# Fitting a nanobody to a helical, hydrophobic site

How can a binder cover a patch rich in leucine, methionine and phenylalanine while also accommodating the charged residues around it? That is the problem posed by this largely helical site on a DUF2267 domain-containing protein from Lichenibacterium.

Target sequence: MQDLIDHVSTEAGLEPATARKAIGIVLDFVQKNVPPDTSAAVIDRVPGARAAASAAAEDEAEGGGSATPGLMGLADRLMAEGVGMGAMQSLGRAMFEGLRRHVGDGPVDDVAKAIPELQHVM

Starting nanobody (VHH): QVQLQESGGGLVQAGGSLRLSCAASGRTLRIGYMGWFRKAPGKEREFVAAIDLEDDQLYYADSVKGRFAFSRDNAKNTVYLQMNSLKPEDTAVYYCVAEDSPSDVEALFSFPFYWGQGTQVTVSS

Predicted structure:
Amino acid sequence: MQDLIDHVSTEAGLEPATARKAIGIVLDFVQKNVPPDTSAAVIDRVPGARAAASAAAEDEAEGGGSATPGLMGLADRLMAEGVGMGAMQSLGRAMFEGLRRHVGDGPVDDVAKAIPELQHVM
Amino acid sequence: QVQLQESGGGLVQAGGSLRLSCAASGRTLRIGYMGWFRKAPGKEREFVAAIDLEDDQLYYADSVKGRFAFSRDNAKNTVYLQMNSLKPEDTAVYYCVAEDSPSDVEALFSFPFYWGQGTQVTVSS
């Protein structure tokens, strides 16, 4: 987890604490939108990732924000934590490059195939 | 690519109304969202309202629920934000946003949004 945090922090220009929160928020989105076995093949193979996702899920449940499904809702959650649009443009590349290094391409590709927005592209 | 052109901003007294328009041209999203974000001085951009283009489901931030109404043109090229009962805290630059269709997971989570140039809304007390 710390290597992933450092990579995202560097590539997206985020403070490490903000990068940790951002990673947790994205992982929470993944586990909510992807079958449990598919998301677990990624999340459970990165030490500390499950805890980060669970912390993000708990924070959302306590907040009174709008429940906008899809990417706009995810962006809103990230902006609430101080992640600006410039940082967001780098976030996905940095985060999933790091995840592929930890778990290999197979598990990450399986997550991609299960996300509804990507299913409608091809 | 998608180009977004906003209009309808301006100065209005508290309690007043404005209607924002956003015209989209070029390739449109197939399963994405169109929406509005706003940026007030000293704050990050925040979500205001969105529509799911597949089923016309509407979403609103809690701070604007009951006061703002999102709609779209039947031709599906223009969306509107009707803003009623405006408050000084609604003062912001309002941005129309459209979600592009990403090709992979890295592109998806790089937030492939098209943004308009923004239109200023100022609500005086």

All structures and binding outcomes here come from computation rather than measurement. Residues are numbered sequentially along each chain, not by an antibody convention. Each mutant carries one replacement in the binder and is compared with the working design, the best one so far.

## The CDR3 loop

Which binds the target more strongly, the L108Y mutant or the starting design?

Prediction: The mutant, by a wide margin. Binder L108 lies against target L71, I115, E117 and L118. Tyrosine keeps these partners and also reaches target F29, so its ring probably fills the hydrophobic site more completely. Binder R45 also picks up target M85. L108Y enters the working design.

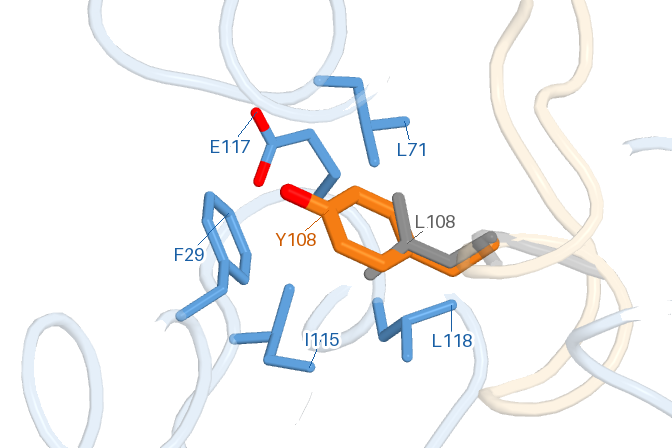
L108Y with target F29, L71, I115, E117 and L118, showing the old side chain in gray, the new one in orange and the target's residues in blue. Dashes in these pictures mark polar contacts in a single prediction; a bond that most other predictions lack is treated as absent in the text.

With E106R, is binding tightened or loosened?

Prediction: Greatly loosened, by the look of it. Binder E106 forms a salt bridge with target R100 and rests against target R93 and F96. Arginine gives up these interactions and puts a positive charge near R100, plausibly turning attraction into repulsion. E106 stays.

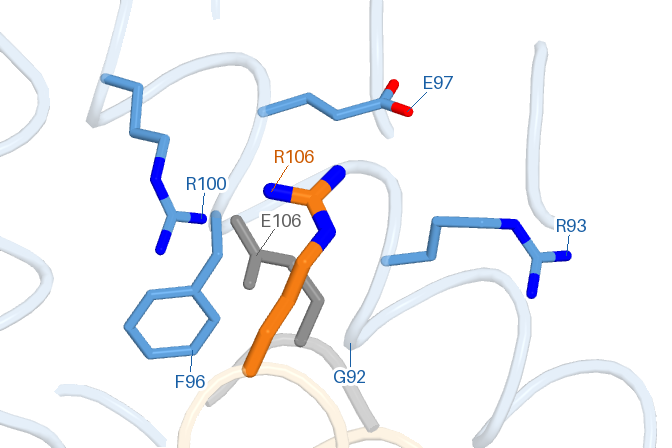
E106R with target R93, F96 and R100.

Is binding worse or better with F109L?

Prediction: Much worse. Binder F109 nestles among target V26, F29, V30, L74, F96 and I115, and its backbone hydrogen-bonds to that of target G92. Leucine touches only G92 and F96, and the hydrogen bond disappears. Though hydrophobic, it seems too small for this pocket.

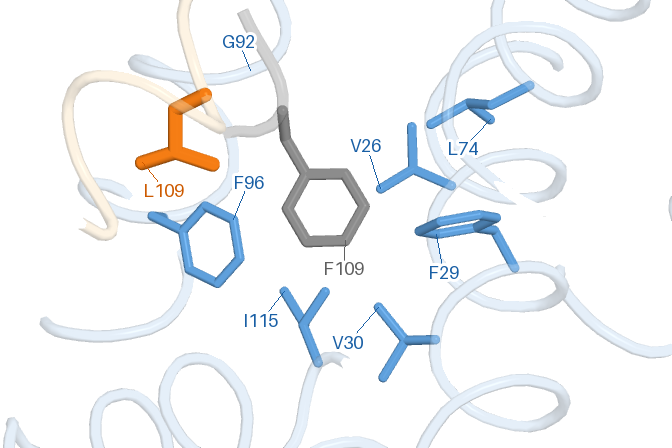
F109L with target V26, F29, V30, L74, G92, F96 and I115.

Would E99L help or hurt the interaction?

Prediction: Hurt, badly. Binder E99 touches target L71 and sits near the like charge of target E117. Leucine keeps the contact and removes that charge, which sounds favorable. However, binder P112 loses target L71, and binder S110 loses its hydrogen bond to the backbone of target R93. The glutamate may support the loop's shape, and it is retained.

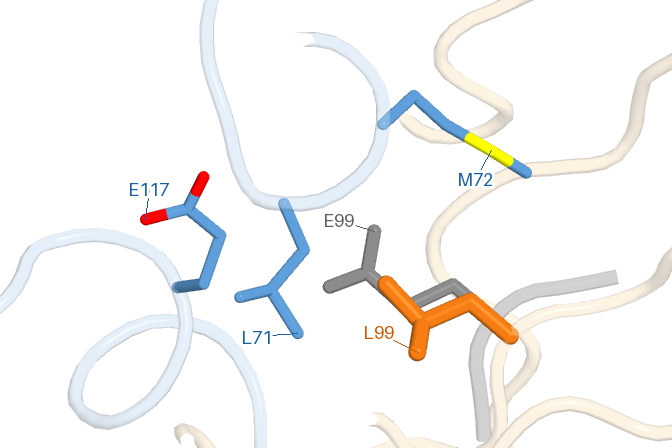
E99L with target L71, M72 and E117.

## CDR1 and the center of the interface

Does G35P, in CDR1, make a better or a worse binder?

Prediction: A far worse one. Binder G35 only grazes target M72, yet with proline the complex cannot be modelled with confidence. Proline restricts the backbone and lacks an amide hydrogen, so it may disturb the local fold.

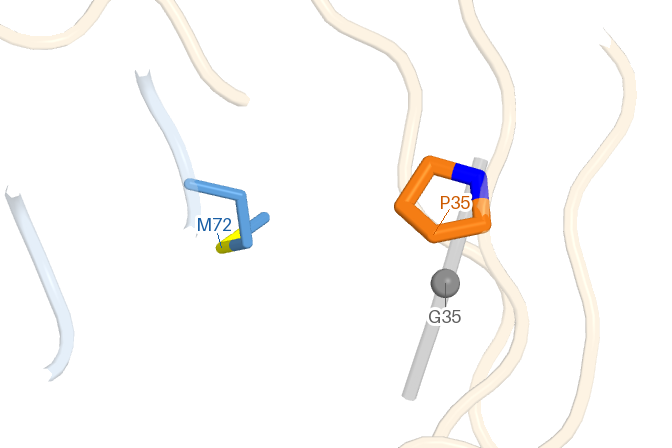
G35P with target M72.

Rank Y108S against the working design: which binds more strongly?

Prediction: The working design, by far. Binder Y108 spans target F29, L71, I115, E117 and L118, whereas the serine mutant has no reliable placement on the target. A hydroxyl alone apparently cannot substitute for the ring's hydrophobic surface.

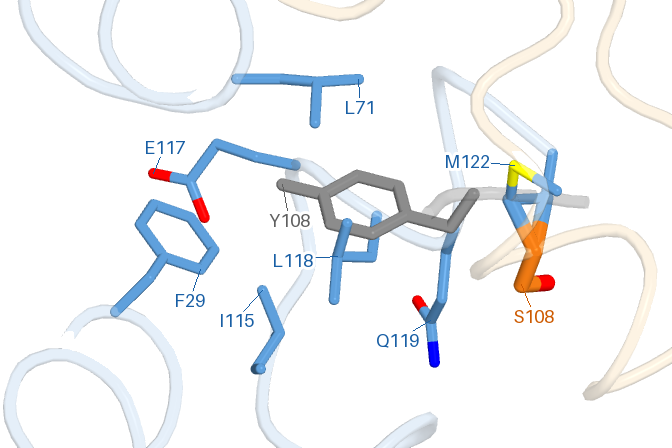
Y108S with target F29, L71, I115, E117 and L118.

With F111W, in CDR3, does binding tighten or loosen?

Prediction: It appears to loosen sharply. Binder F111 sits among target L71, L74, A75, L78 and M88. Tryptophan keeps them all, reaches target M85 and hydrogen-bonds to the backbone of L71. But binder F109 loses its backbone bond to target G92, and binder E106 leaves target R93. The larger ring may gain its contacts by displacing the loop.

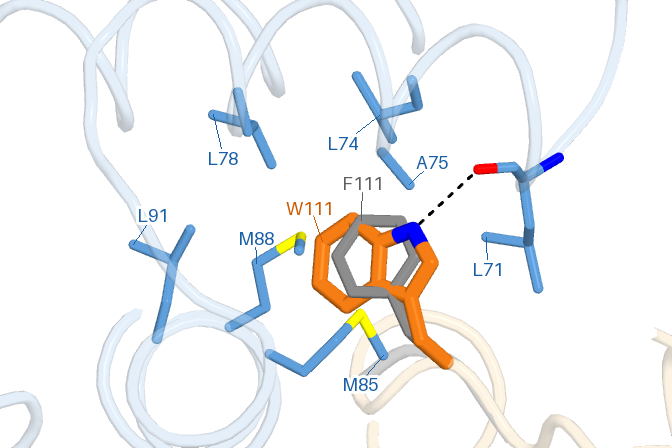
F111W with target L71, L74, A75, L78, M85 and M88.

Is binding worse or better with G35S?

Prediction: Considerably worse. Where glycine brushes target M72, serine finds no lasting partner. Some contacts appear elsewhere, but binder F37 loses target M79 and binder F47 loses its backbone hydrogen bond to target D76. Even this small side chain may shift how the framework sits.

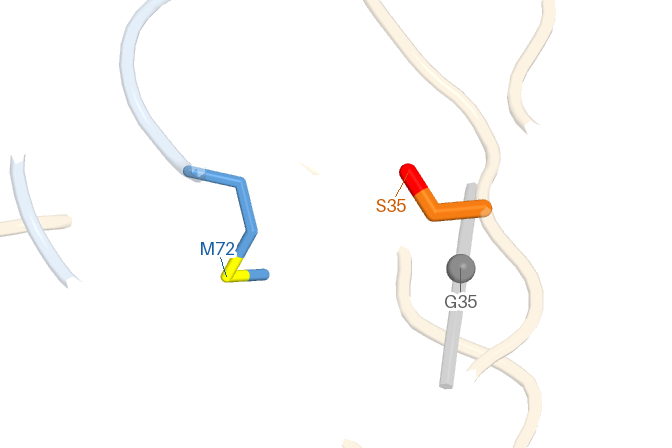
G35S with target M72.

Would F111I help or hurt?

Prediction: Hurt, though less severely than tryptophan. Isoleucine retains target L74 and M88 but gives up L71, A75 and L78. Binder F109 and S110 also lose their hydrogen bonds to the backbone of target G92. With both a larger and a smaller residue faring worse, phenylalanine seems to have the shape that seats the loop.

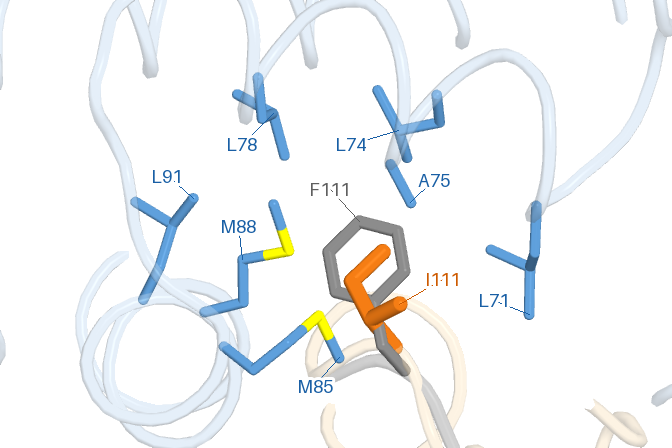
F111I with target L71, L74, A75, L78 and M88.

Does P112A, next along CDR3, yield a better or a worse binder?

Prediction: A worse binder. Binder P112 leans on target L71, while alanine makes no consistent contact. Losing the proline ring probably costs both hydrophobic surface and loop stiffness, so P112 stays.

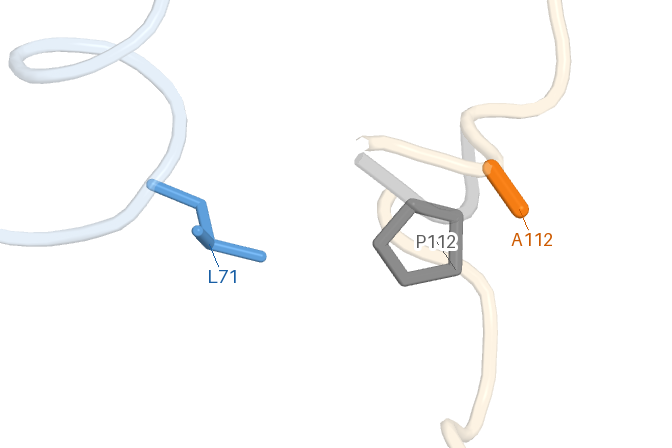
P112A with target L71.

Which binds more strongly, the G35W mutant or the working design?

Prediction: Neither; they look about equivalent. Tryptophan turns glycine's faint touch on target M72 into a full contact and hydrogen-bonds to the backbone of target P69. Binder Y33 and F47 also gain contact with P69. Meanwhile, binder F37 and R45 lose target M79, and R45 loses M85. Gains and losses may cancel, and glycine is kept.

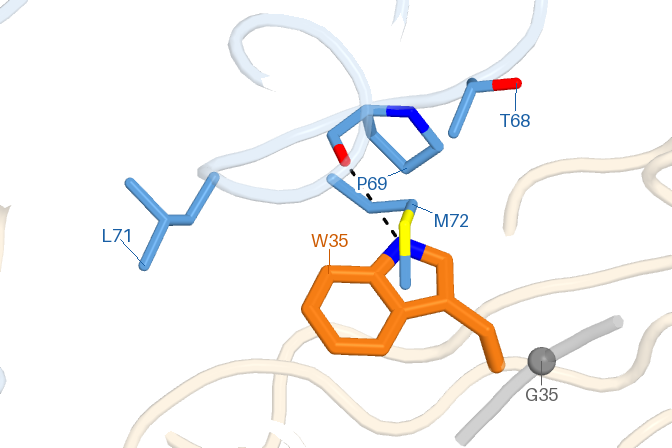
G35W with target P69 and M72.

With G35L, is binding tightened or loosened?

Prediction: Much loosened, it seems. Leucine also presses against target M72, with the same framework losses at target M79 and M85, but it lacks tryptophan's hydrogen bond to P69. Size alone cannot explain this position. Side chains here may unsettle the fit, with only tryptophan, among those tried, offering enough in return.

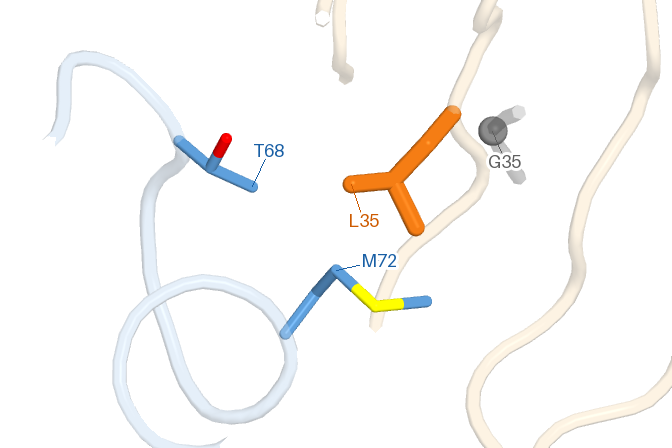
G35L with target T68 and M72.

## Around target E117, L118 and H120

Is binding worse or better with E99V?

Prediction: Far worse. Like leucine, valine keeps target L71 and removes the charge near target E117. Despite new contacts elsewhere, binder E106 loses its salt bridge to target R100, and binder F47 its hydrogen bond to D76. Both hydrophobic replacements disturb other residues, suggesting a structural role for E99 that its own target contacts do not explain.

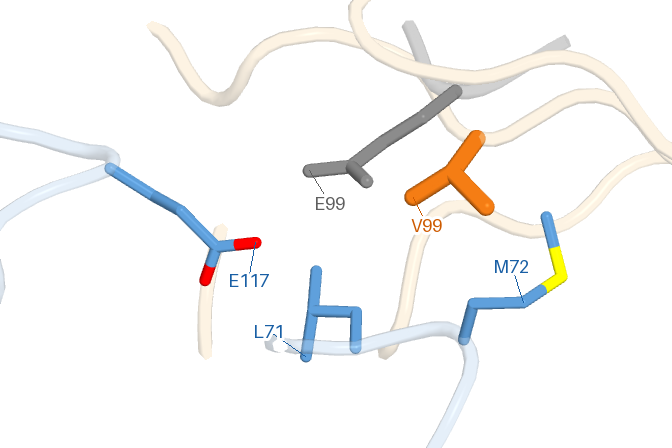
E99V with target L71, M72 and E117.

Would P102N, in CDR3, help or hurt the interaction?

Prediction: Hurt. Binder P102 rests on target L118, while asparagine only skims target L118 and V121. A flexible, polar residue probably suits this nonpolar spot less well than proline's compact ring, which is retained.

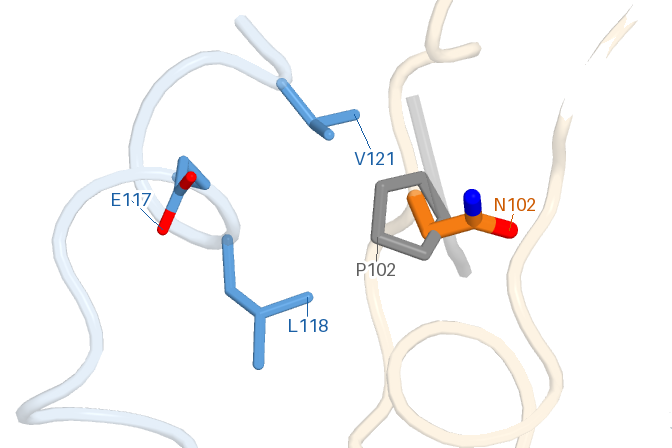
P102N with target L118 and V121.

Does R30M, in CDR1, make a better or a worse binder?

Prediction: A better binder. Binder R30 hydrogen-bonds to target H120, whereas methionine has no persistent target contact. Neighboring binder I31 now settles against H120, and binder E99 loses target L71. The new I31 contact may be worth more than an exposed hydrogen bond, but the contacts do not fully explain the gain. R30M joins L108Y in the working design.

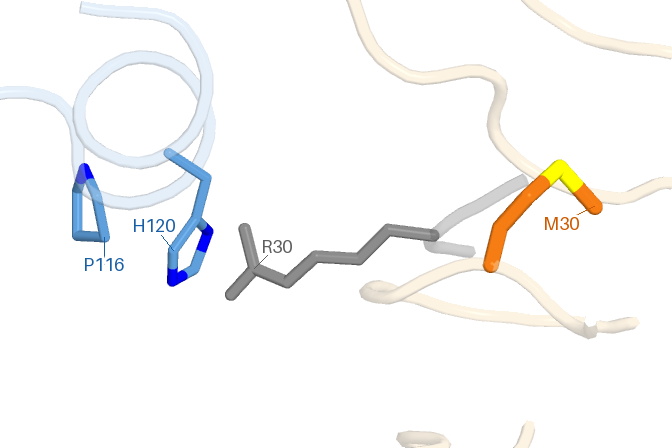
R30M with target P116 and H120.

Rank Y108I against the working design: which binds more strongly?

Prediction: The working design, by a large margin. Binder Y108 covers target F29, L71, I115, E117 and L118, but isoleucine yields no trustworthy model of the complex. Since the original leucine does give a defined interface, hydrophobicity alone seems insufficient. Isoleucine's branching next to the backbone may fit this spot poorly.

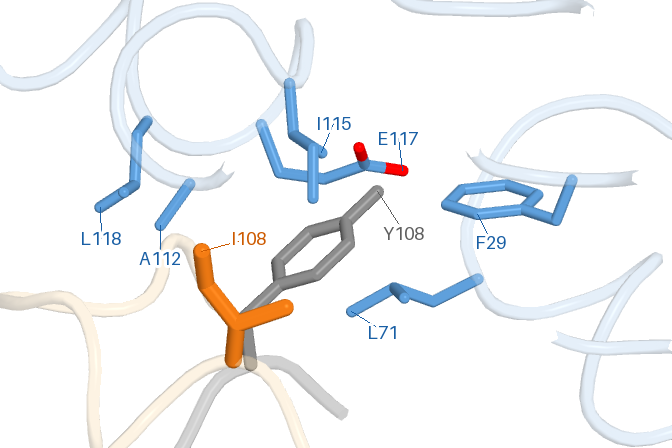
Y108I with target F29, L71, I115, E117 and L118.

## What this target wants from a binder

The best design carries L108Y and R30M. It is predicted to bind far better than the starting nanobody, and its interface is modelled with confidence.

Final sequence: QVQLQESGGGLVQAGGSLRLSCAASGRTLMIGYMGWFRKAPGKEREFVAAIDLEDDQLYYADSVKGRFAFSRDNAKNTVYLQMNSLKPEDTAVYYCVAEDSPSDVEAYFSFPFYWGQGTQVTVSS

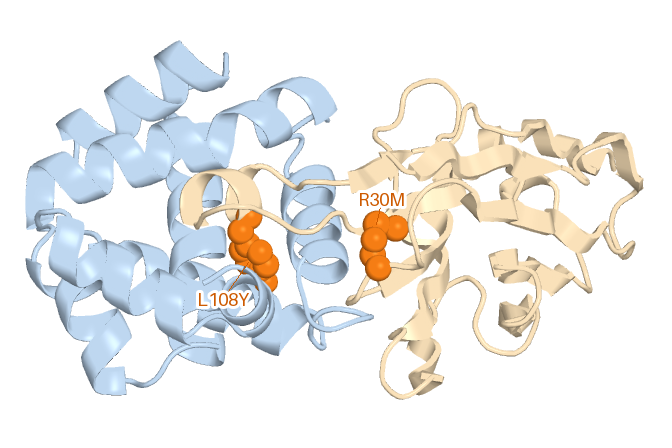
The whole final complex, with the target in pale blue, the binder in pale orange and the side chains at L108Y and R30M as orange spheres.

The predictions favor an aromatic core in CDR3: tyrosine at binder position 108 reaching target F29, phenylalanine at 109 in the pocket lined by target V26, V30 and F96, and phenylalanine at 111 beside target L74, L78 and M88. Around that core they favor glutamate at 106 opposite target R100, glutamate at 99 despite nearby target E117, and prolines at 102 and 112 against target L118 and L71.

In CDR1, methionine is preferred to arginine at 30, and glycine suits 35, where only tryptophan proves comparable. Binder F37, R45 and F47 cover target M72, M79 and D76 from the framework, although they are never varied here.

The predictions argue against replacing the core rings with smaller side chains, enlarging F111, reversing the charge at 106, putting leucine or valine at 99, and putting proline, serine or leucine at 35. A new contact is best judged together with what the rest of the interface loses to make it.